The target is the sigma subunit of an AP complex, one of the adaptors that sort membrane cargo in eukaryotic cells. Its site is a largely hydrophobic helical surface, bordered by a loop bearing aromatic and charged side chains. The binder is an 88-residue minibinder that meets it with two helices and their connecting loop.

Target sequence: MLKFLLLVNKQGHTRVSQYYEHLDLEERTNIEAEITRKCLARSDDQCPFMEFKNFKVVYRRYASLLFIVGVDSDENELSILEFIHNFVETLDRYFSNVCELDVSLLFNILLTSLFYGKETN

Starting binder: SLPPLTPEDRAQILRFVRLFLEVARTYVRKGIPITRDLRRGFRSFLRKVGAGKERFEAQGDDADVRELVRLFREFKAAVEAVLRMPSQ

Every structure and binding outcome here is a computational prediction, not a measurement. Each variant is made from the parent sequence, meaning the best design so far. Residues belong to the binder unless marked as the target's.

## Variant 1: position 16

The first mutation is isoleucine in place of Phe16, which rests against target Phe87, Thr90, Leu91 and Phe95 from helix 1. Carrying it, the modelled complex appears far less stable than that of the parent sequence, which is kept.

The variant has no reliable bound structure. A short, branched side chain may be unable to span the patch that the ring covers.

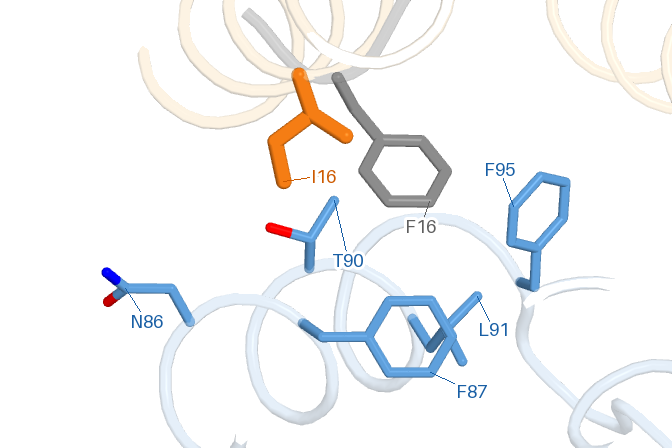
Isoleucine (orange) in place of Phe16 (gray), overlaid on the parent's pose, with target residues including Phe87, Leu91 and Phe95 in blue. Throughout, dashed lines are the polar contacts of just the one model drawn; the text counts only contacts that most of the models share.

## Variant 2: positions 19, 30 and 31

This variant has methionine in place of Leu19, isoleucine in place of Lys30 and serine in place of Gly31. Leu19 contacts target Leu110, while Lys30 leans on target Tyr116 and Gly31 grazes it. Next to the parent sequence, the variant is predicted to bind far worse and is set aside.

No dependable binding arrangement emerges. The turn after helix 1 may need glycine's flexibility, but any of the mutations could be responsible.

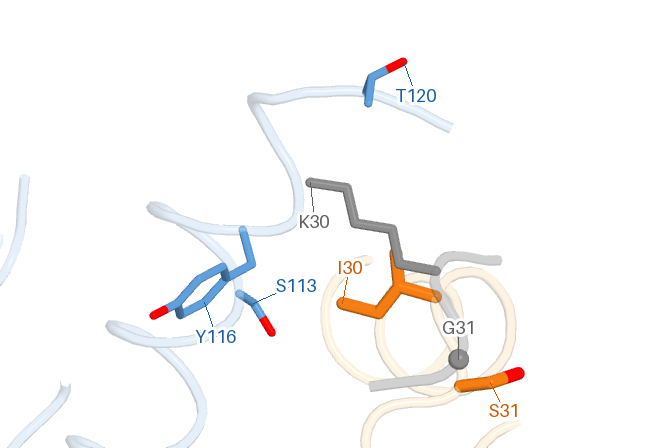
Isoleucine in place of Lys30 and serine in place of Gly31, near target Ser113, Tyr116 and Thr120.

## Variant 3: positions 27 and 38

Leucine goes in place of Tyr27, and methionine in place of Leu38. Tyr27 lies against target Ile109, Thr112 and Ser113 and hydrogen-bonds to that isoleucine's backbone; Leu38 touches the same isoleucine from helix 2. With the parent sequence as reference, predicted affinity decreases sharply, so neither mutation is kept.

The binder cannot be placed with confidence. Losing both the tyrosine's ring and its hydroxyl is a plausible cause, though methionine may contribute.

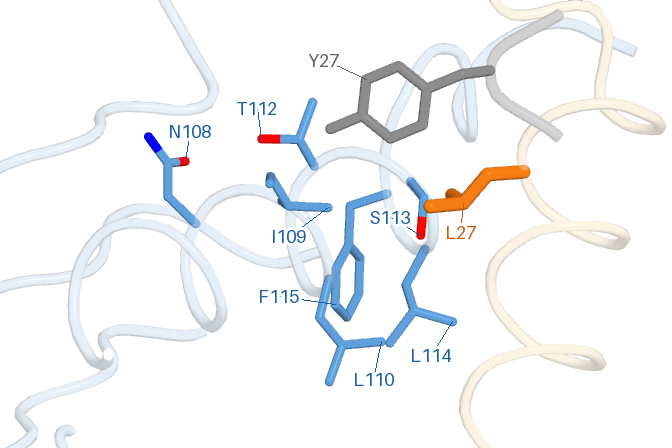
Leucine in place of Tyr27, overlaid on the parent's pose beside target Ile109, Thr112 and Ser113.

## Variant 4: positions 31 to 33

The connecting loop receives phenylalanine in place of Gly31, phenylalanine in place of Ile32 and valine in place of Pro33. All three original residues meet target Tyr116, the glycine only lightly, and Ile32 also touches target Ser113. Predicted affinity after these mutations: greatly reduced. The parent sequence stands.

The new contacts are too uncertain to describe. Adding two rings while removing glycine and proline probably distorts the loop.

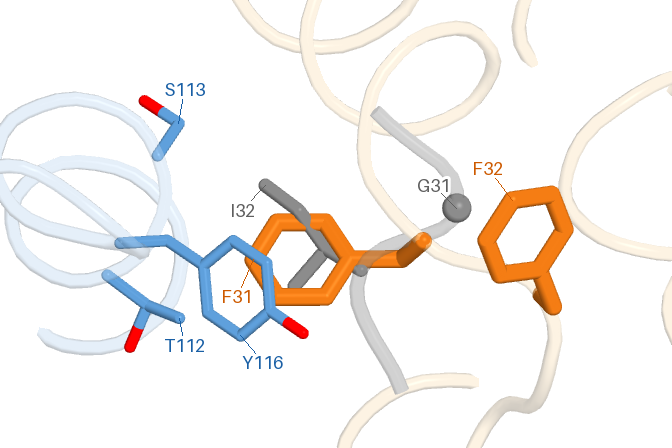
Phenylalanines in place of Gly31 and Ile32, overlaid on the parent's pose near target Thr112, Ser113 and Tyr116.

## Variant 5: positions 23 and 44

Here alanine stands in place of Val23, which touches target Ser113, and arginine in place of Ser44, which hydrogen-bonds to target Asp102. This form of the binder is expected to grip the target more tightly, and it becomes the parent sequence.

Arg44 forms a salt bridge with target Asp102, while Ala23 skims target Ile109, Leu110 and Ser113. Asp9 trades its salt bridge with target Arg93 for a hydrogen bond to target Tyr94. The gain could come from charge pairing, from less crowding between the helices, or from both.

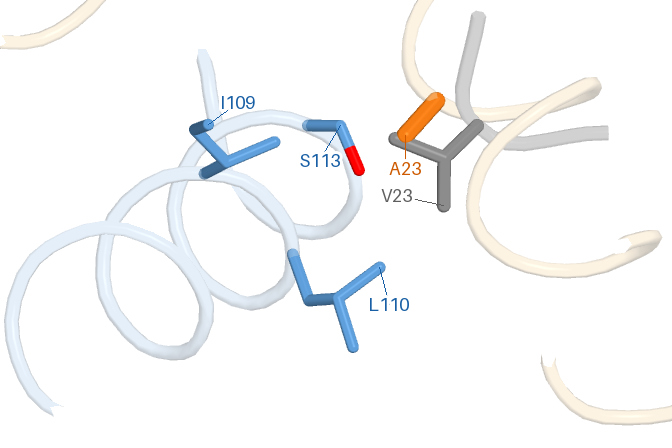
Alanine in place of Val23, facing target Ile109, Leu110 and Ser113.

## Variant 6: positions 12 and 45

The mutations are lysine in place of Gln12 and arginine in place of Phe45. Gln12 hydrogen-bonds to target Thr90 and touches target Tyr94; Phe45 sits against target Phe95 and Leu106. This variant is one to drop, with far worse predicted binding.

Lys12 only brushes target Arg93, and Arg45 makes scant contact with target Tyr94, Asp102 and Leu106. Likely costs are the like charges meeting at position 12 and a charge replacing hydrophobic packing at 45.

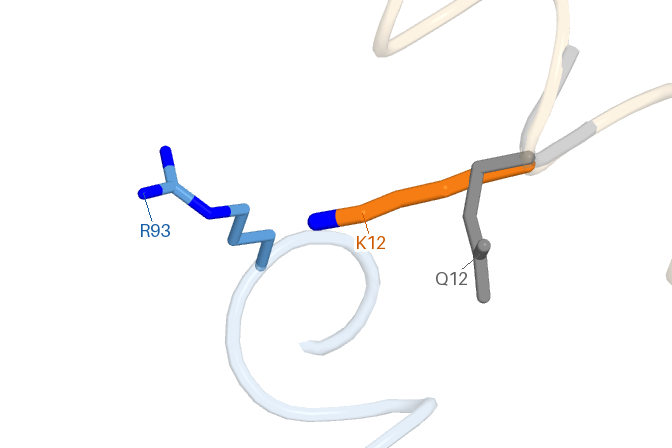
Lysine in place of Gln12 near target Arg93, with the parent binder overlaid on the variant's pose.

## Variant 7: positions 32 and 34

Glycine goes in place of Ile32, which rests on target Tyr116, and proline in place of Ile34, which has no lasting target contact. Carrying both, the computed complex appears much less stable, and the parent sequence is retained.

Neither new residue holds on to the target. Lys30 also loses target Tyr116, and Tyr27 loses its packing against target Ile109, suggesting that the altered loop unsettles its neighbours.

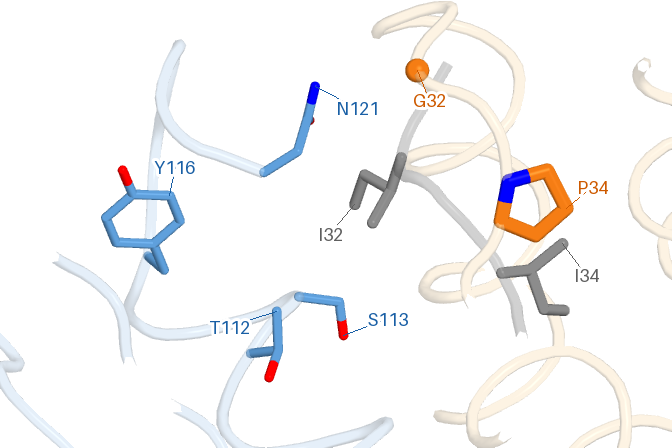
Glycine in place of Ile32 and proline in place of Ile34, with target Thr112, Ser113 and Tyr116.

## Variant 8: position 45

The single mutation is leucine in place of Phe45, whose ring contacts target Phe95 and Leu106. Next to the parent sequence, this variant is predicted to bind better, and it takes over as parent.

Leu45 keeps only the contact with target Leu106. Helix 1 contacts rearrange, with Phe16 gaining target Tyr94 and Leu19 gaining target Leu110. A smaller side chain that remains hydrophobic may let the helices settle more comfortably.

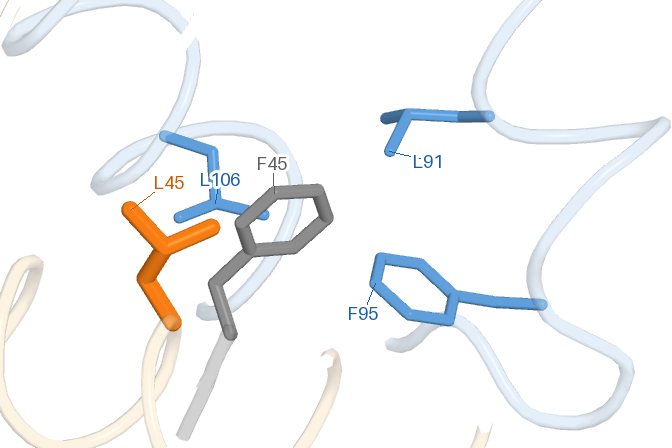
Leucine in place of Phe45, beside target Leu91, Phe95 and Leu106.

## Variant 9: positions 30 and 39

This variant puts tyrosine in place of Lys30, now hydrogen-bonded to the backbone of target Glu119, and lysine in place of Arg39, which has no persistent target partner. Predicted affinity is roughly maintained, and the parent sequence stays.

Tyr30 lies against target Tyr116 and Thr120, hydrogen-bonding to the latter, while Lys39 remains uninvolved. Contacts shift along helix 1, and gains and losses apparently cancel.

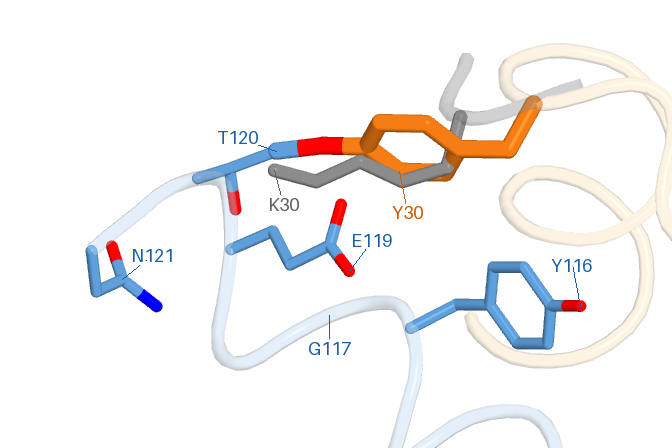
Tyrosine in place of Lys30, near target Tyr116, Glu119 and Thr120.

## Variant 10: positions 2, 9 and 38

Phenylalanine goes in place of Leu2, glycine in place of Asp9 and isoleucine in place of Leu38. Leu2 grazes target Ser96, Asp9 now has no stable target partner, and Leu38 contacts target Asn108, Ile109 and Thr112. Computed affinity after these mutations: essentially unchanged. None is carried forward.

Phe2 brushes target Tyr94 and Phe95, Gly9 stays disengaged, and Ile38 retains target Asn108 and Ile109. Two peripheral changes and a conservative swap probably disturb little.

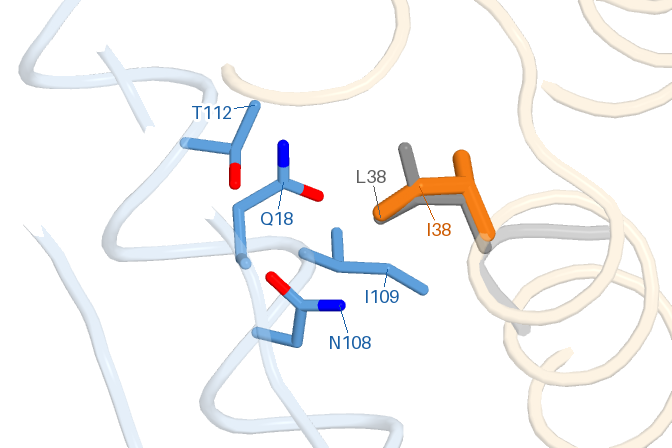
Isoleucine in place of Leu38, with target Asn108, Ile109 and Thr112.

## Variant 11: positions 12, 30 and 32

The binder takes asparagine in place of Gln12, glutamate in place of Lys30 and glycine in place of Ile32. The originals contact target Arg93, Glu119 and Tyr116, respectively. This form is predicted to grip far less tightly than the parent sequence and is discarded.

Asn12 scarcely reaches target Thr90, Glu30 leans on target Tyr116, and Gly32 has no lasting contact. Both variants with Gly32 fare badly, which casts suspicion on the loss of isoleucine, although neither isolates it.

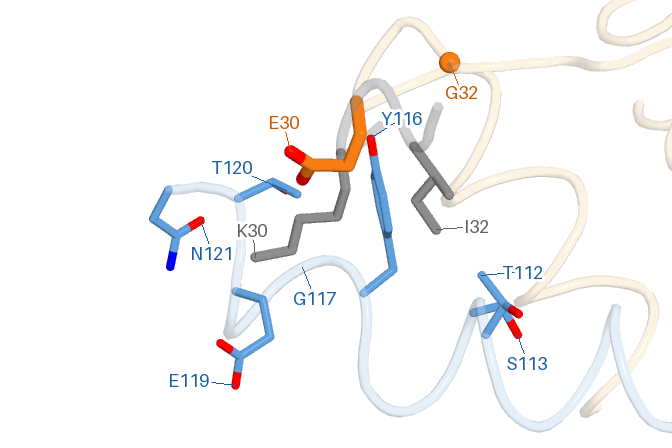
Glutamate in place of Lys30 and glycine in place of Ile32, near target Tyr116, Glu119 and Thr120.

## Variant 12: positions 41 and 48

Helix 2 receives tyrosine in place of Gly41 and isoleucine in place of Lys48. Gly41 lightly touches target Leu105, Leu106 and Ile109; Lys48 lies along target Phe95 and forms a salt bridge with target Asp102. The variant is dropped, as it is expected to bind far worse.

Tyr41 contacts target Leu101, Asp102 and Leu105 and hydrogen-bonds to the aspartate. Ile48 keeps target Phe95 but cannot form the salt bridge, and Tyr27 loses its backbone hydrogen bond. The added contacts seem not to repay these losses.

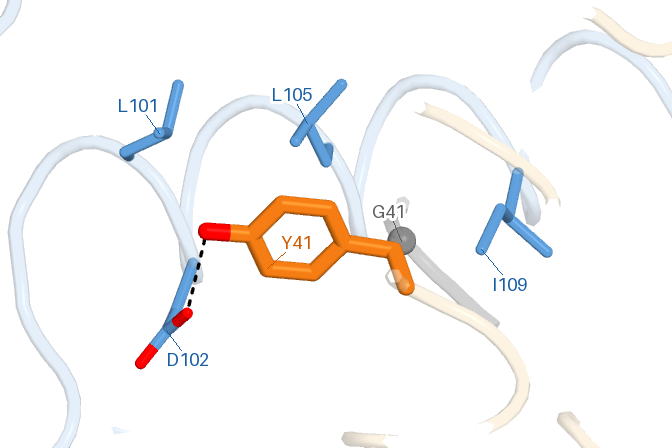
Tyrosine in place of Gly41, with target Leu101, Asp102, Leu105 and Ile109.

## Variant 13: position 20

The mutation is leucine in place of Phe20, which now spans target Leu106, Ile109 and Leu110. Carrying it, the modelled complex appears far less stable, so the parent sequence remains.

Leu20 reaches only target Leu110. The substitution that helps at position 45 hurts here, probably because this hydrophobic patch needs the reach of a ring.

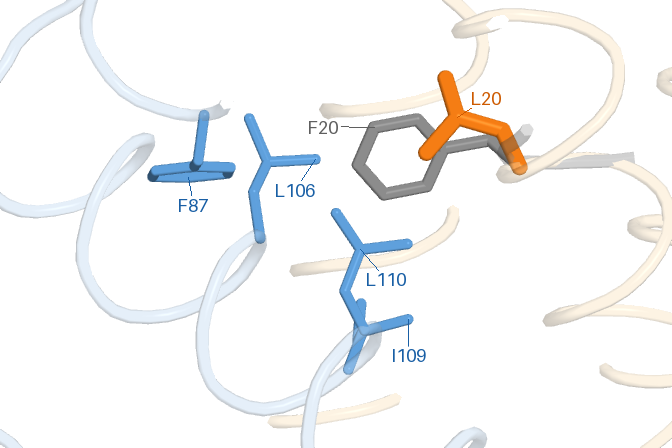
Leucine in place of Phe20, facing target Leu106, Ile109 and Leu110.

## Variant 14: position 27

Arginine goes in place of Tyr27, which still covers target Ile109, Thr112 and Ser113 and bonds to the target backbone. Next to the parent sequence, this variant binds far worse in the prediction and is not kept.

Arg27 hydrogen-bonds to target Thr112 and Ser113 but loses target Ile109 entirely. Together with variant 3, this suggests that the position needs tyrosine's combination of flat surface and well-placed hydroxyl.

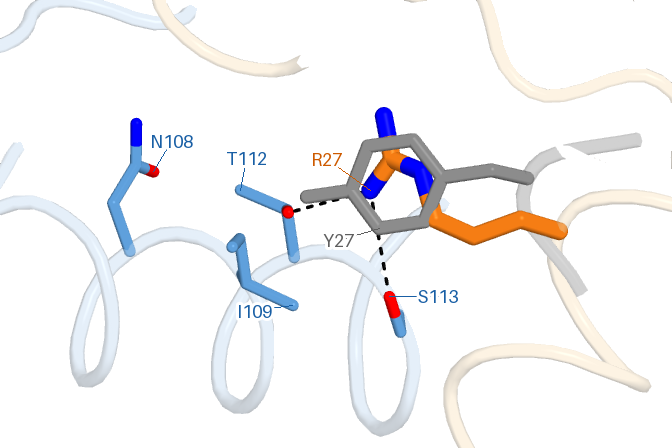
Arginine in place of Tyr27, beside target Ile109, Thr112 and Ser113.

## Variant 15: positions 20, 23 and 37

This variant has serine in place of Phe20, leucine in place of Ala23 and isoleucine in place of Asp37. Phe20 covers target Leu106, Ile109 and Leu110, Ala23 skims the same helix, and Asp37 touches target Leu105. Predicted affinity falls steeply relative to the parent sequence, which is retained.

No trustworthy bound structure results. Serine may leave a hydrophobic gap and leucine may crowd the target helix, but their effects cannot be separated.

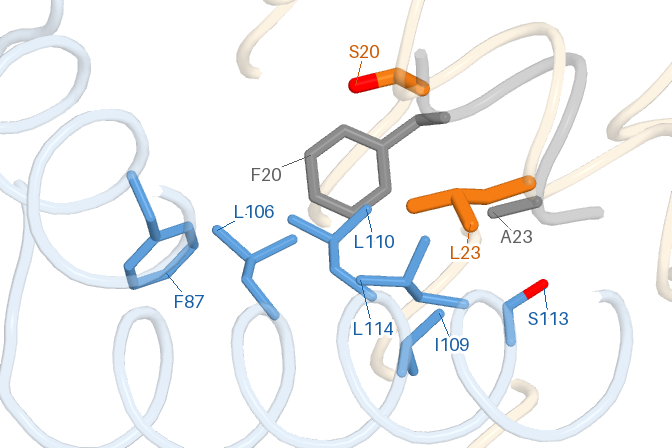
Leucine in place of Ala23 and serine in place of Phe20, with target Leu106, Ile109, Leu110 and Ser113.

## Variant 16: positions 16, 20 and 30

Lysine goes in place of Phe16, tyrosine in place of Phe20 and glutamate in place of Lys30. Phe16 contacts target Thr90, Leu91, Tyr94 and Phe95; Phe20 covers target Leu106, Ile109 and Leu110; Lys30 bonds to the backbone of target Glu119. Predicted affinity after these mutations: improved. The variant becomes the parent sequence.

Lys16 forms a salt bridge with target Asp92 and a hydrogen bond to the backbone of target Thr90, lying against both. Tyr20 rests on target Leu106, Glu30 grazes target Tyr116 and Thr120, and Ile13 gains target Phe95. Unlike isoleucine at position 16, lysine may offset the lost ring by reaching polar partners, though no single mutation can be credited.

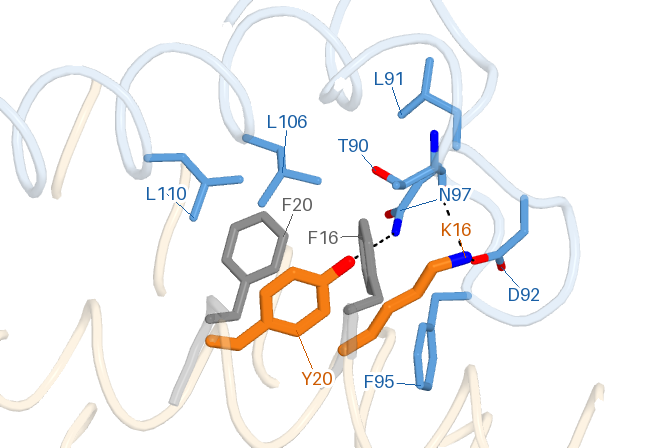
Lysine in place of Phe16 and tyrosine in place of Phe20, with target Thr90, Asp92, Phe95 and Leu106.

## What the target asks of a binder

Variant 16 is the best design overall and is predicted to bind far better than the start. It carries Lys16, Tyr20, Ala23, Glu30, Arg44 and Leu45.

Final sequence: SLPPLTPEDRAQILRKVRLYLEAARTYVREGIPITRDLRRGFRRLLRKVGAGKERFEAQGDDADVRELVRLFREFKAAVEAVLRMPSQ

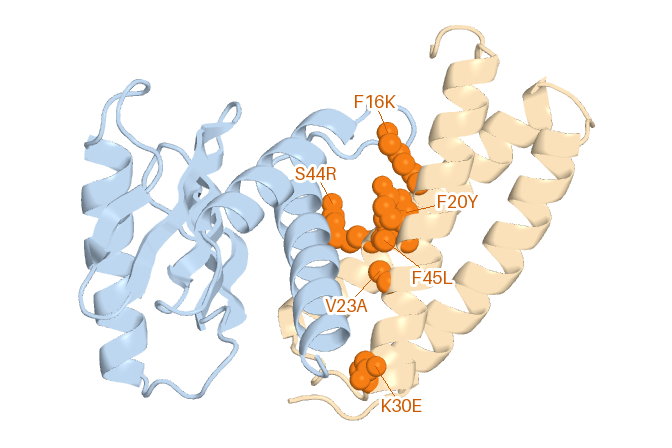
The final complex, with the target pale blue, the binder pale orange and side chains that differ from the start as orange spheres.

Along the target's helical surface, the predictions favor an aromatic ring at binder position 20, tyrosine at 27, and medium-sized aliphatic side chains at 38 and 45. Together these cover target Leu106, Ile109, Thr112 and Ser113. Evidence from combined mutations also supports small residues at 23 and 41, and an intact Gly31, Ile32 and Pro33 loop beside target Tyr116.

Around this core, they favor positive charges paired with the target's acids: Lys16 with target Asp92, and Arg44 and Lys48 with target Asp102. Hydrophobic Ile13 covers target Tyr94 and Phe95, while positions 2, 9, 30 and 39 appear more forgiving.

The changes to avoid are aliphatic replacements for the rings at 16 and 20, loss of Tyr27 and, less certainly, glycine at 32, a charge at 45 or loss of the charge at 48.